# Nanobody substitutions against the rabbit polymeric immunoglobulin receptor

The target is an Ig-like V-type domain of the rabbit polymeric immunoglobulin receptor.

Target sequence: PSSIFGPGEVNVLEGDSVSITCYYPTTSVTRHSRKFWCREEESGRCVTLASTGYTSQEYSGRGKLTDFPDKGEFVVTVDQLTQNDSGSYKCGVGVNGRGLDFGVNVL

Starting nanobody, numbered sequentially rather than by an antibody scheme: QGQLVESGGGLVQPGGSLRLSCADAGDTSGPYFMAWYRQAPGKERELVARIVADIITYYADFVKGRFTISRDNAKSTLYLQMNSLKPEDTAMYYCARISLTTQEILYWGQGTRVTVSA

Modelled complex:
């Protein structure tokens, strides 16, 4: 079973904003670990759009990741959504593709 | 449709302990996001503790290590172990099931009363 949990699916409208909350165990290790939001490519690679202290150019001005380690959660906010934002994503802790993540479909 | 039924409340002296139970007779599918809230007379309901998937817990600051939230999946029962009780813990205690997607309360229990007095 996964140690990271979030919504499996979120439905959005073009032009809207979305907030996605993902939950992780509250330990001394996870408190300081990198949190990430990445988009899965067909290759299986998951390309980071936001992480702790980092926002991709694609999300510049419209997206961010905010960590709340006292609660064991982080929130990804994405504004100005378009159909190009639809896809398969993962939220997680640590390094992309290392299994501490949860899949989120944005429709 | 879901039903939450709390039990275990009562009258206790300061420093005492109680264990609250919340039976979830409704939906047992999917990851659990459940919480205990409390409401003192004349106050708004406030979060006490929450749990996701039986392992990810969060406690309000006033708990200060005195309470422990847990869930027994086999019995579909949520617990709140309350130790070192204080008069300010006097309130109606409610369990709630929460949407992982929206973080809205899906439904509440009827509540169980906890009274802490000498």

Every structure and binding outcome here is a computed prediction, and nothing has been measured.

1. Ala53→Tyr/Tyr58→Asp changes two residues in the binder's CDR2: Ala53 rests on target Phe5, and Tyr58 on target Lys71. The predicted consequence is that binding worsens greatly. No reliable bound arrangement emerges. Tyrosine may be too bulky for the alanine's place, or aspartate too short and polar to replace a ring lying along lysine.

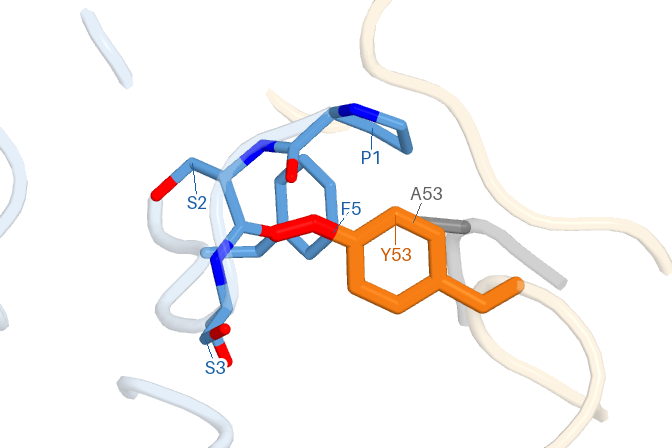
Ala53→Tyr near target Ser3 and Phe5, with the old side chain gray, the new one orange and target residues blue. Only one of the repeated predictions is pictured each time, with dashes for its possible hydrogen bonds; the discussion ignores those that don't recur across predictions.

2. In CDR2, Ile55→Asn/Tyr58→Phe replaces an isoleucine that grazes target Ser2, Ser3 and Phe5, and the tyrosine against target Lys71. For predicted binding, the pair is inconsequential, and it is not kept. Asn55 makes no lasting contact, while Phe58 lies against target Asp70 and Lys71. The tyrosine hydroxyl therefore seems dispensable.

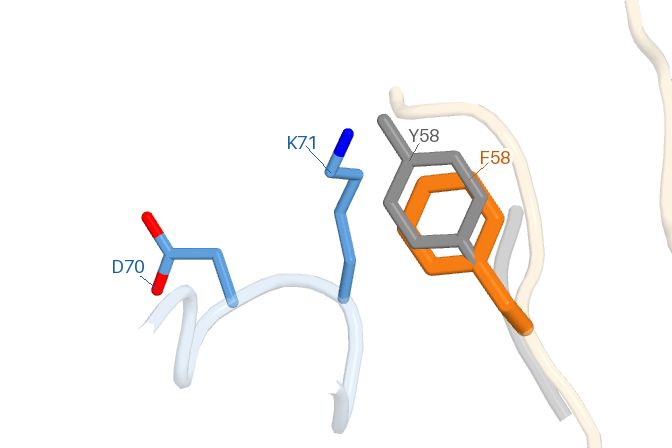
Tyr58→Phe beside target Asp70 and Lys71.

3. Arg50→Leu/Gln103→Ile makes two polar positions hydrophobic. CDR2's Arg50 lies on target Tyr23, hydrogen-bonds to the target backbone at Lys71 and forms a salt bridge with target Glu73. CDR3's Gln103 skims target Thr21 and Tyr23. Here the substitutions sharply lower predicted binding. The nanobody cannot be placed with confidence, plausibly because leucine can supply neither of arginine's polar interactions, though Ile103 may contribute.

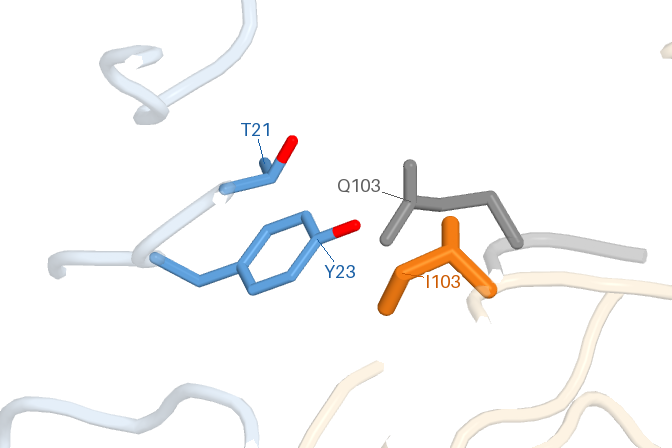
Gln103→Ile near target Thr21 and Tyr23, overlaid on the earlier design's pose.

4. Ile56→Met/Gln103→Tyr alters the lightly engaged glutamine and CDR2's Ile56, which nestles among target Phe5, Tyr23, Tyr24 and Pro25. What follows in the model is far worse binding. The new contacts are uncertain. Flexible methionine may fill this largely aromatic patch less well than a branched side chain, or the binder's new tyrosine may crowd the interface.

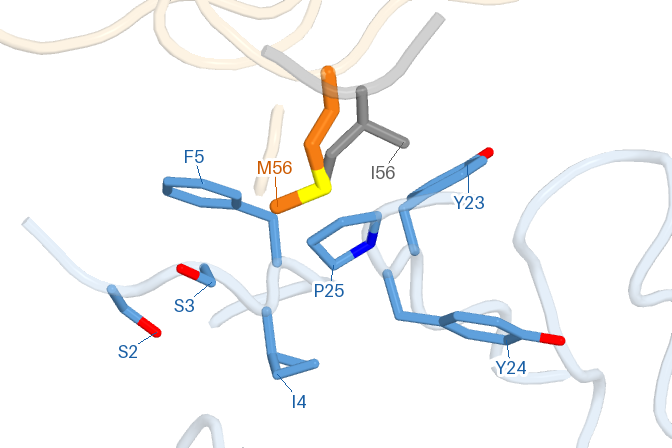
Ile56→Met among target Phe5, Tyr23, Tyr24 and Pro25.

5. Phe33→Leu/Gln103→Pro removes a CDR1 ring resting on target Tyr23, along with the glutamine beside target Thr21 and Tyr23. For binding to the target, the change is computed to be neutral, and the starting design stays. Leu33 still meets target Tyr23, and Pro103 just reaches target Thr21. Position 33 apparently does not require an aromatic ring.

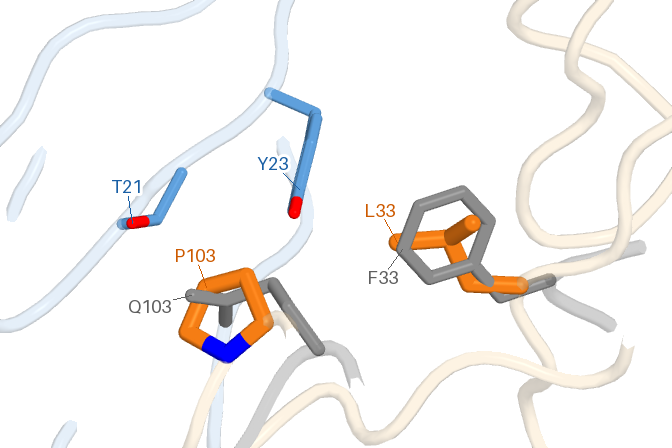
Phe33→Leu/Gln103→Pro beside target Thr21 and Tyr23.

6. Arg50→Asp/Ile55→Met reverses the charge paired with target Glu73 and lengthens the side chain near the target's N-terminus. Here expected binding drops steeply. No trustworthy complex is obtained. A likely cause is that aspartate removes the salt bridge and brings a negative charge toward an acidic residue.

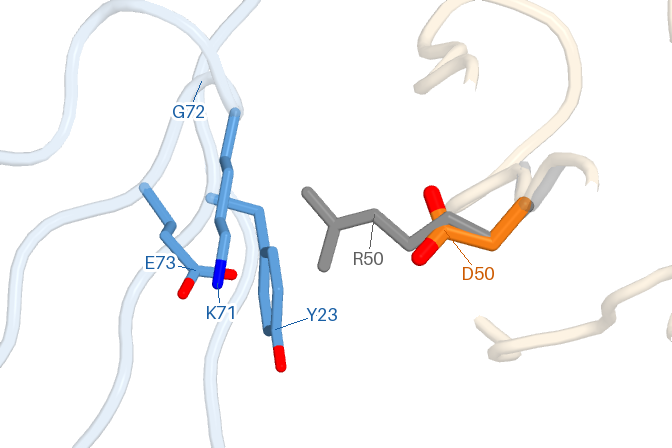
Arg50→Asp facing target Tyr23, Lys71 and Glu73, overlaid on the earlier pose.

7. Tyr58→Asp/Leu100→Glu puts acids in place of the ring on target Lys71 and the CDR3 leucine on target Tyr23. The computed result is much weaker binding. The nanobody has no well-defined position. Either substitution could be responsible, since both give up nonpolar surface for a carboxylate that is costly to withdraw from water.

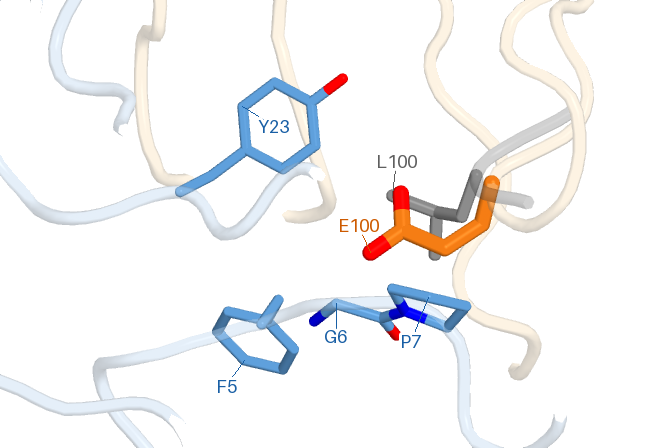
Leu100→Glu near target Phe5, Pro7 and Tyr23, overlaid on the earlier pose.

8. Ile55→Val/Ile56→Val trims one carbon from each of two CDR2 neighbors, the first peripheral and the second touching target Phe5 and Tyr23 through Pro25. For modelled binding, the trimming is very harmful. No dependable pose remains. Given the extensive contacts of the binder's Ile56, poorer filling there is the likelier explanation, although it is not tested alone.

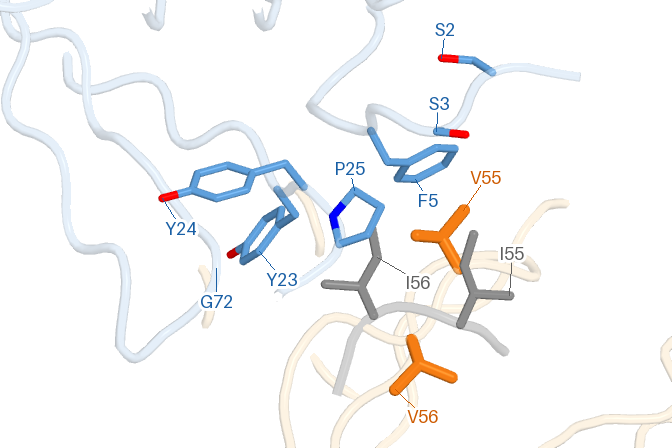
Ile55→Val/Ile56→Val near target Phe5, Tyr23 and Pro25.

9. Arg50→Ser/Tyr58→Phe changes both binder residues that contact target Lys71, including the partner of target Glu73. Here the pair greatly reduces predicted binding. The bound geometry is unresolved. Because Phe58 is tolerated in mutant 2, suspicion falls on serine, which has neither the reach nor the charge of arginine.

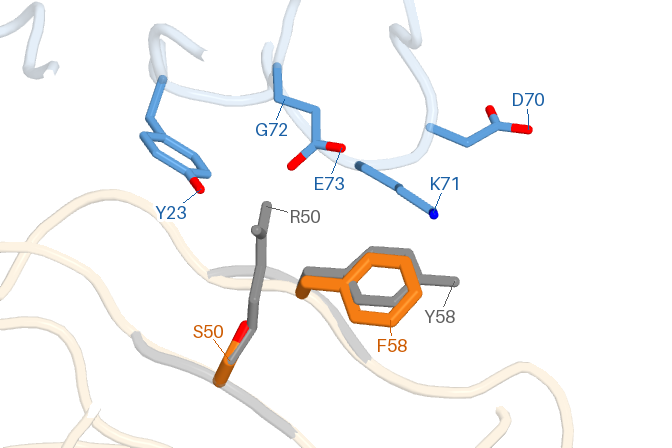
Arg50→Ser/Tyr58→Phe near target Tyr23, Lys71 and Glu73, overlaid on the earlier pose.

10. Val52→Ile/Ile55→Met enlarges the CDR2 valine lying against target Phe5 and Tyr23, and replaces the peripheral isoleucine. The prediction for this pair is that binding holds, and neither substitution is carried forward. Ile52 retains both aromatic partners, while Met55 settles against target Ser3 and Phe5. There seems to be room for slightly more hydrophobic bulk, without evident reward.

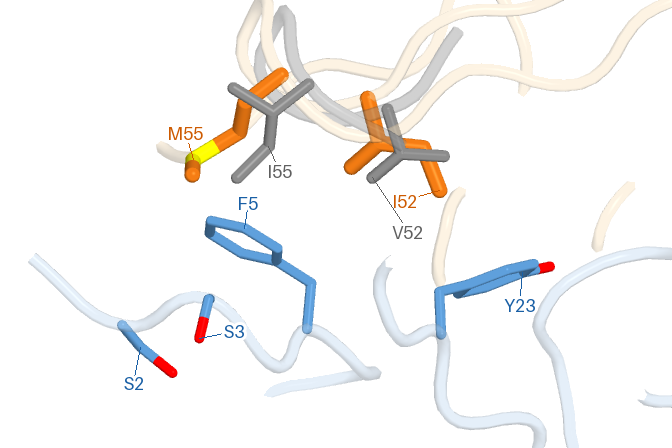
Val52→Ile/Ile55→Met beside target Ser3, Phe5 and Tyr23.

11. Ile56→Leu/Thr101→Ser moves the branch point of the side chain among target Phe5, Tyr23, Tyr24 and Pro25, and shrinks a CDR3 residue that brushes target Pro7, Glu9 and Val10. For predicted binding, this is beneficial, and the mutant becomes the best design so far. Leu56 keeps the same partners, Ser101 lightly touches target Pro7 and Ser19, and binder Ile55 now rests on target Phe5. Leucine may let CDR2 seat more snugly, but serine could share the credit.

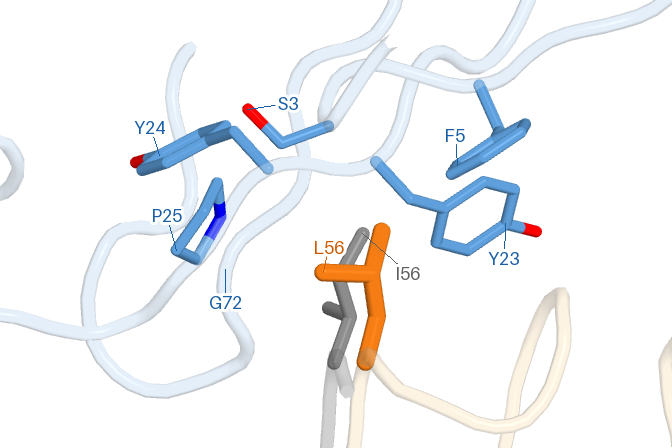
Ile56→Leu among target Phe5, Tyr23, Tyr24 and Pro25.

12. Leu56→Ile/Glu104→Arg restores isoleucine at that patch and reverses the charge of a CDR3 residue with no persistent target contact. Here computed binding falls relative to mutant 11. Ile56 touches the same target residues as leucine, and Arg104 finds no stable partner, so the contacts do not explain the loss. It fits a preference for leucine, though a charge effect remains possible.

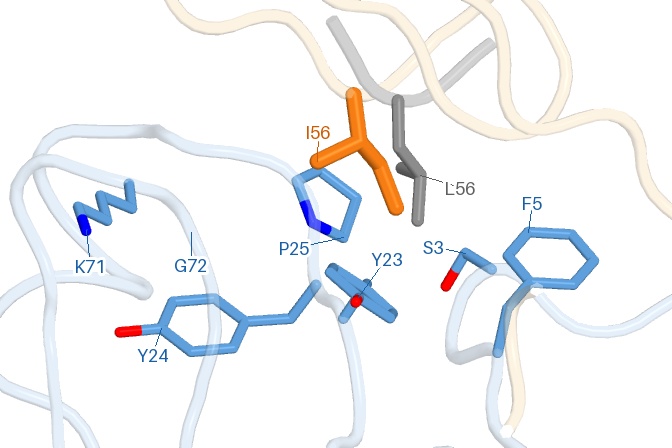
Leu56→Ile beside target Phe5, Tyr23, Tyr24 and Pro25.

13. Arg50→Glu/Tyr58→Gln replaces the arginine bridging to target Glu73 and the ring that now lies along target Asp70 and Lys71. The modelled consequence is a severe loss of binding. No convincing interface forms. Repulsion between the two glutamates is a reasonable inference, perhaps compounded by loss of the ring's flat surface.

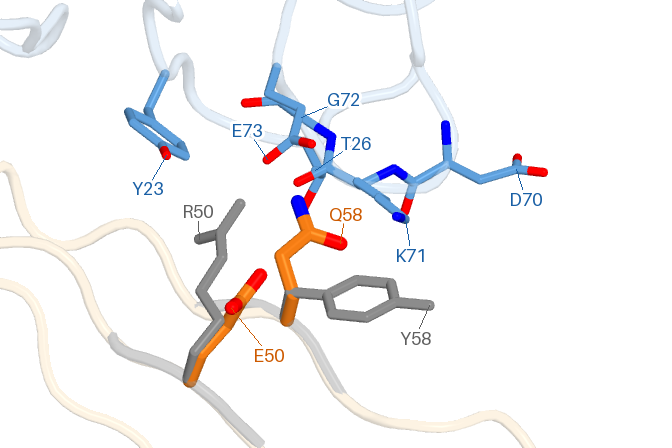
Arg50→Glu/Tyr58→Gln near target Asp70, Lys71 and Glu73, overlaid on the earlier pose.

14. Phe33→Leu/Leu56→Tyr takes away the binder's ring on target Tyr23 and adds one where leucine meets target Phe5 and Tyr23 through Pro25. For expected binding, the exchange makes little difference, so mutant 11 stands. Tyr56 keeps leucine's partners and hydrogen-bonds to the backbone of target Ser3, while Leu33 only grazes target Tyr23. Binder Leu100 shifts from target Tyr23 to Phe5, and binder Ile55 loses its packing there. These gains and losses may cancel.

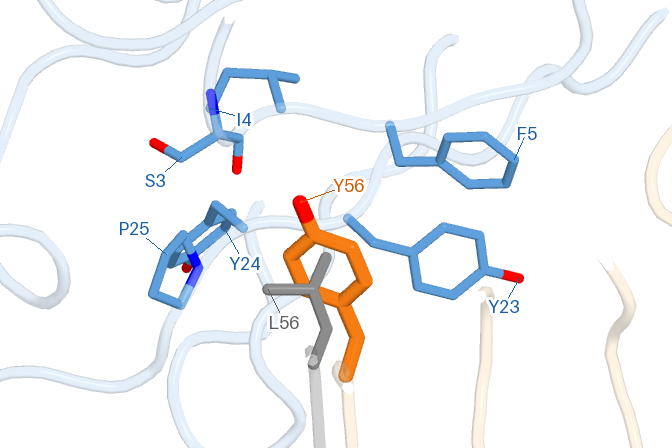
Leu56→Tyr near target Ser3, Phe5, Tyr23 and Pro25.

15. Pro31→Leu/Arg50→Ile changes the CDR1 proline on target Phe5 and the arginine spanning target Tyr23, Lys71 and Glu73. Here predicted binding is much lower. The model offers no secure placement. Leu31 cannot be judged separately, but the result echoes every other arginine replacement, suggesting that hydrophobic contact alone is insufficient at position 50.

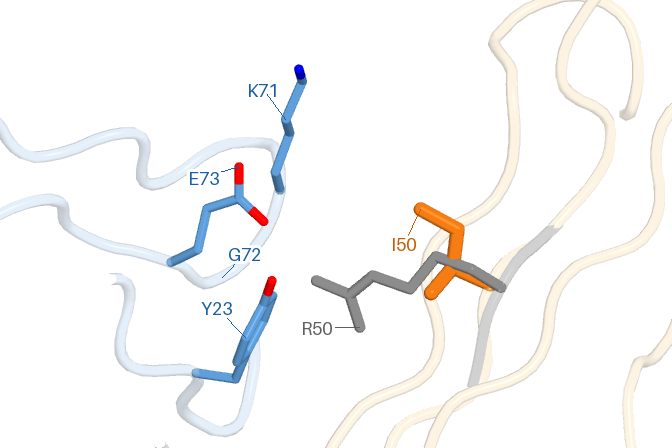
Arg50→Ile facing target Tyr23, Lys71 and Glu73, overlaid on the earlier pose.

16. Ala53→Val/Leu56→Ser enlarges the alanine on target Phe5 and puts a small polar group in leucine's place between target Phe5 and Pro25. The upshot for computed binding is a large decline. New contacts cannot be assigned reliably. Serine probably leaves the hydrophobic patch underfilled, and valine may crowd a spot suited to a methyl group.

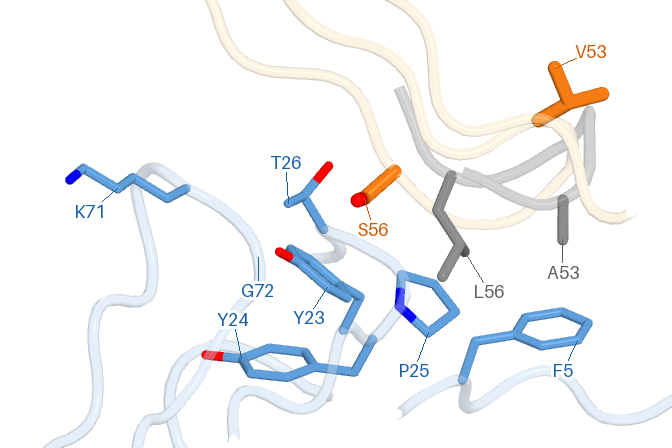
Ala53→Val/Leu56→Ser near target Phe5, Tyr23 and Pro25.

17. Pro31→Val/Phe33→Leu changes the CDR1 residues resting on target Phe5 and Tyr23, respectively. For binding to the target, the pair is predicted to help, giving a new best design so far. Val31 reaches target Phe102 as well as Phe5, Leu33 only skims target Tyr23, and binder Gln103 gains a hydrogen bond to that tyrosine. Since Leu33 appears in two neutral mutants, valine's wider hydrophobic contact may be the difference, although the two could act together.

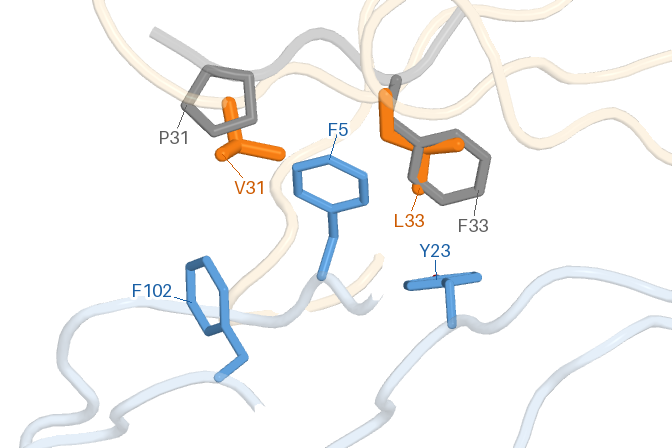
Pro31→Val/Phe33→Leu beside target Phe5, Tyr23 and Phe102.

18. Val52→Tyr/Gln103→Thr replaces the compact valine against target Phe5 and Tyr23, and the glutamine now hydrogen-bonded to target Tyr23. Here modelled binding falls far below that of mutant 17. The complex is poorly defined. Tyrosine may overfill a space that accepts isoleucine, and threonine may be too short to preserve the hydrogen bond.

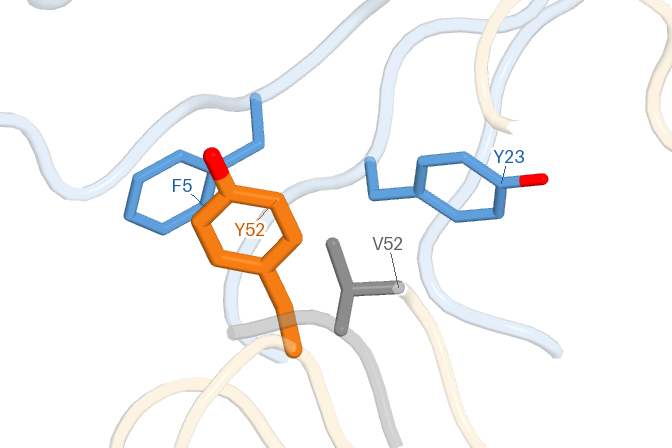
Val52→Tyr beside target Phe5 and Tyr23.

19. Leu33→Ile/Leu100→Lys alters a CDR1 leucine in faint contact with target Tyr23 and the CDR3 leucine lying on target Pro7 and Tyr23. The predicted effect is that binding deteriorates badly. No credible pose is found. As in mutant 7, a charge at position 100 may suit this nonpolar surface poorly, though isoleucine's branching close to the backbone could also matter.

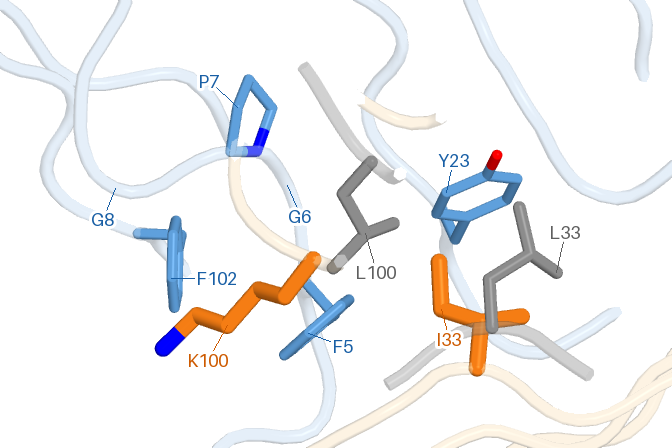
Leu33→Ile/Leu100→Lys near target Phe5, Pro7 and Tyr23.

The best design overall is mutant 17, which carries Pro31→Val/Phe33→Leu/Ile56→Leu/Thr101→Ser. It is predicted to bind far better than the starting nanobody, and its interface is modelled with moderate confidence.

Final sequence: QGQLVESGGGLVQPGGSLRLSCADAGDTSGVYLMAWYRQAPGKERELVARIVADILTYYADFVKGRFTISRDNAKSTLYLQMNSLKPEDTAMYYCARISLSTQEILYWGQGTRVTVSA

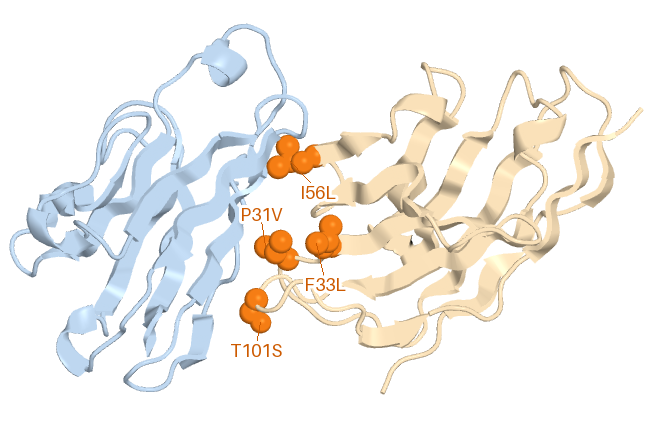
The final complex, with the target pale blue, the binder pale orange and side chains that differ from the start as orange spheres.

The predictions favor a binder that covers target Phe5 and Tyr23 with closely fitted hydrophobic side chains and keeps Arg50 to engage target Glu73 and the Lys71 backbone. Every mutant lacking that arginine is predicted to bind far worse. Because all substitutions come in pairs, preferences at single positions remain inferences.

On the binder, the favored surface has valine at 31, valine or isoleucine at 52, alanine at 53, and leucine at 56 and 100. Tyrosine is also tolerated at 56. An aromatic ring at 58 suits target Asp70 and Lys71, and glutamine at 103 can hydrogen-bond to target Tyr23. Binder position 33 accepts leucine or phenylalanine, while 55 appears fairly permissive.

The same predictions argue against replacing the binder's Arg50, adding bulk at 53, or putting a large ring at 52. They also discourage valine, serine or methionine at 56, a nonaromatic polar residue at 58, and a charge of either sign at 100.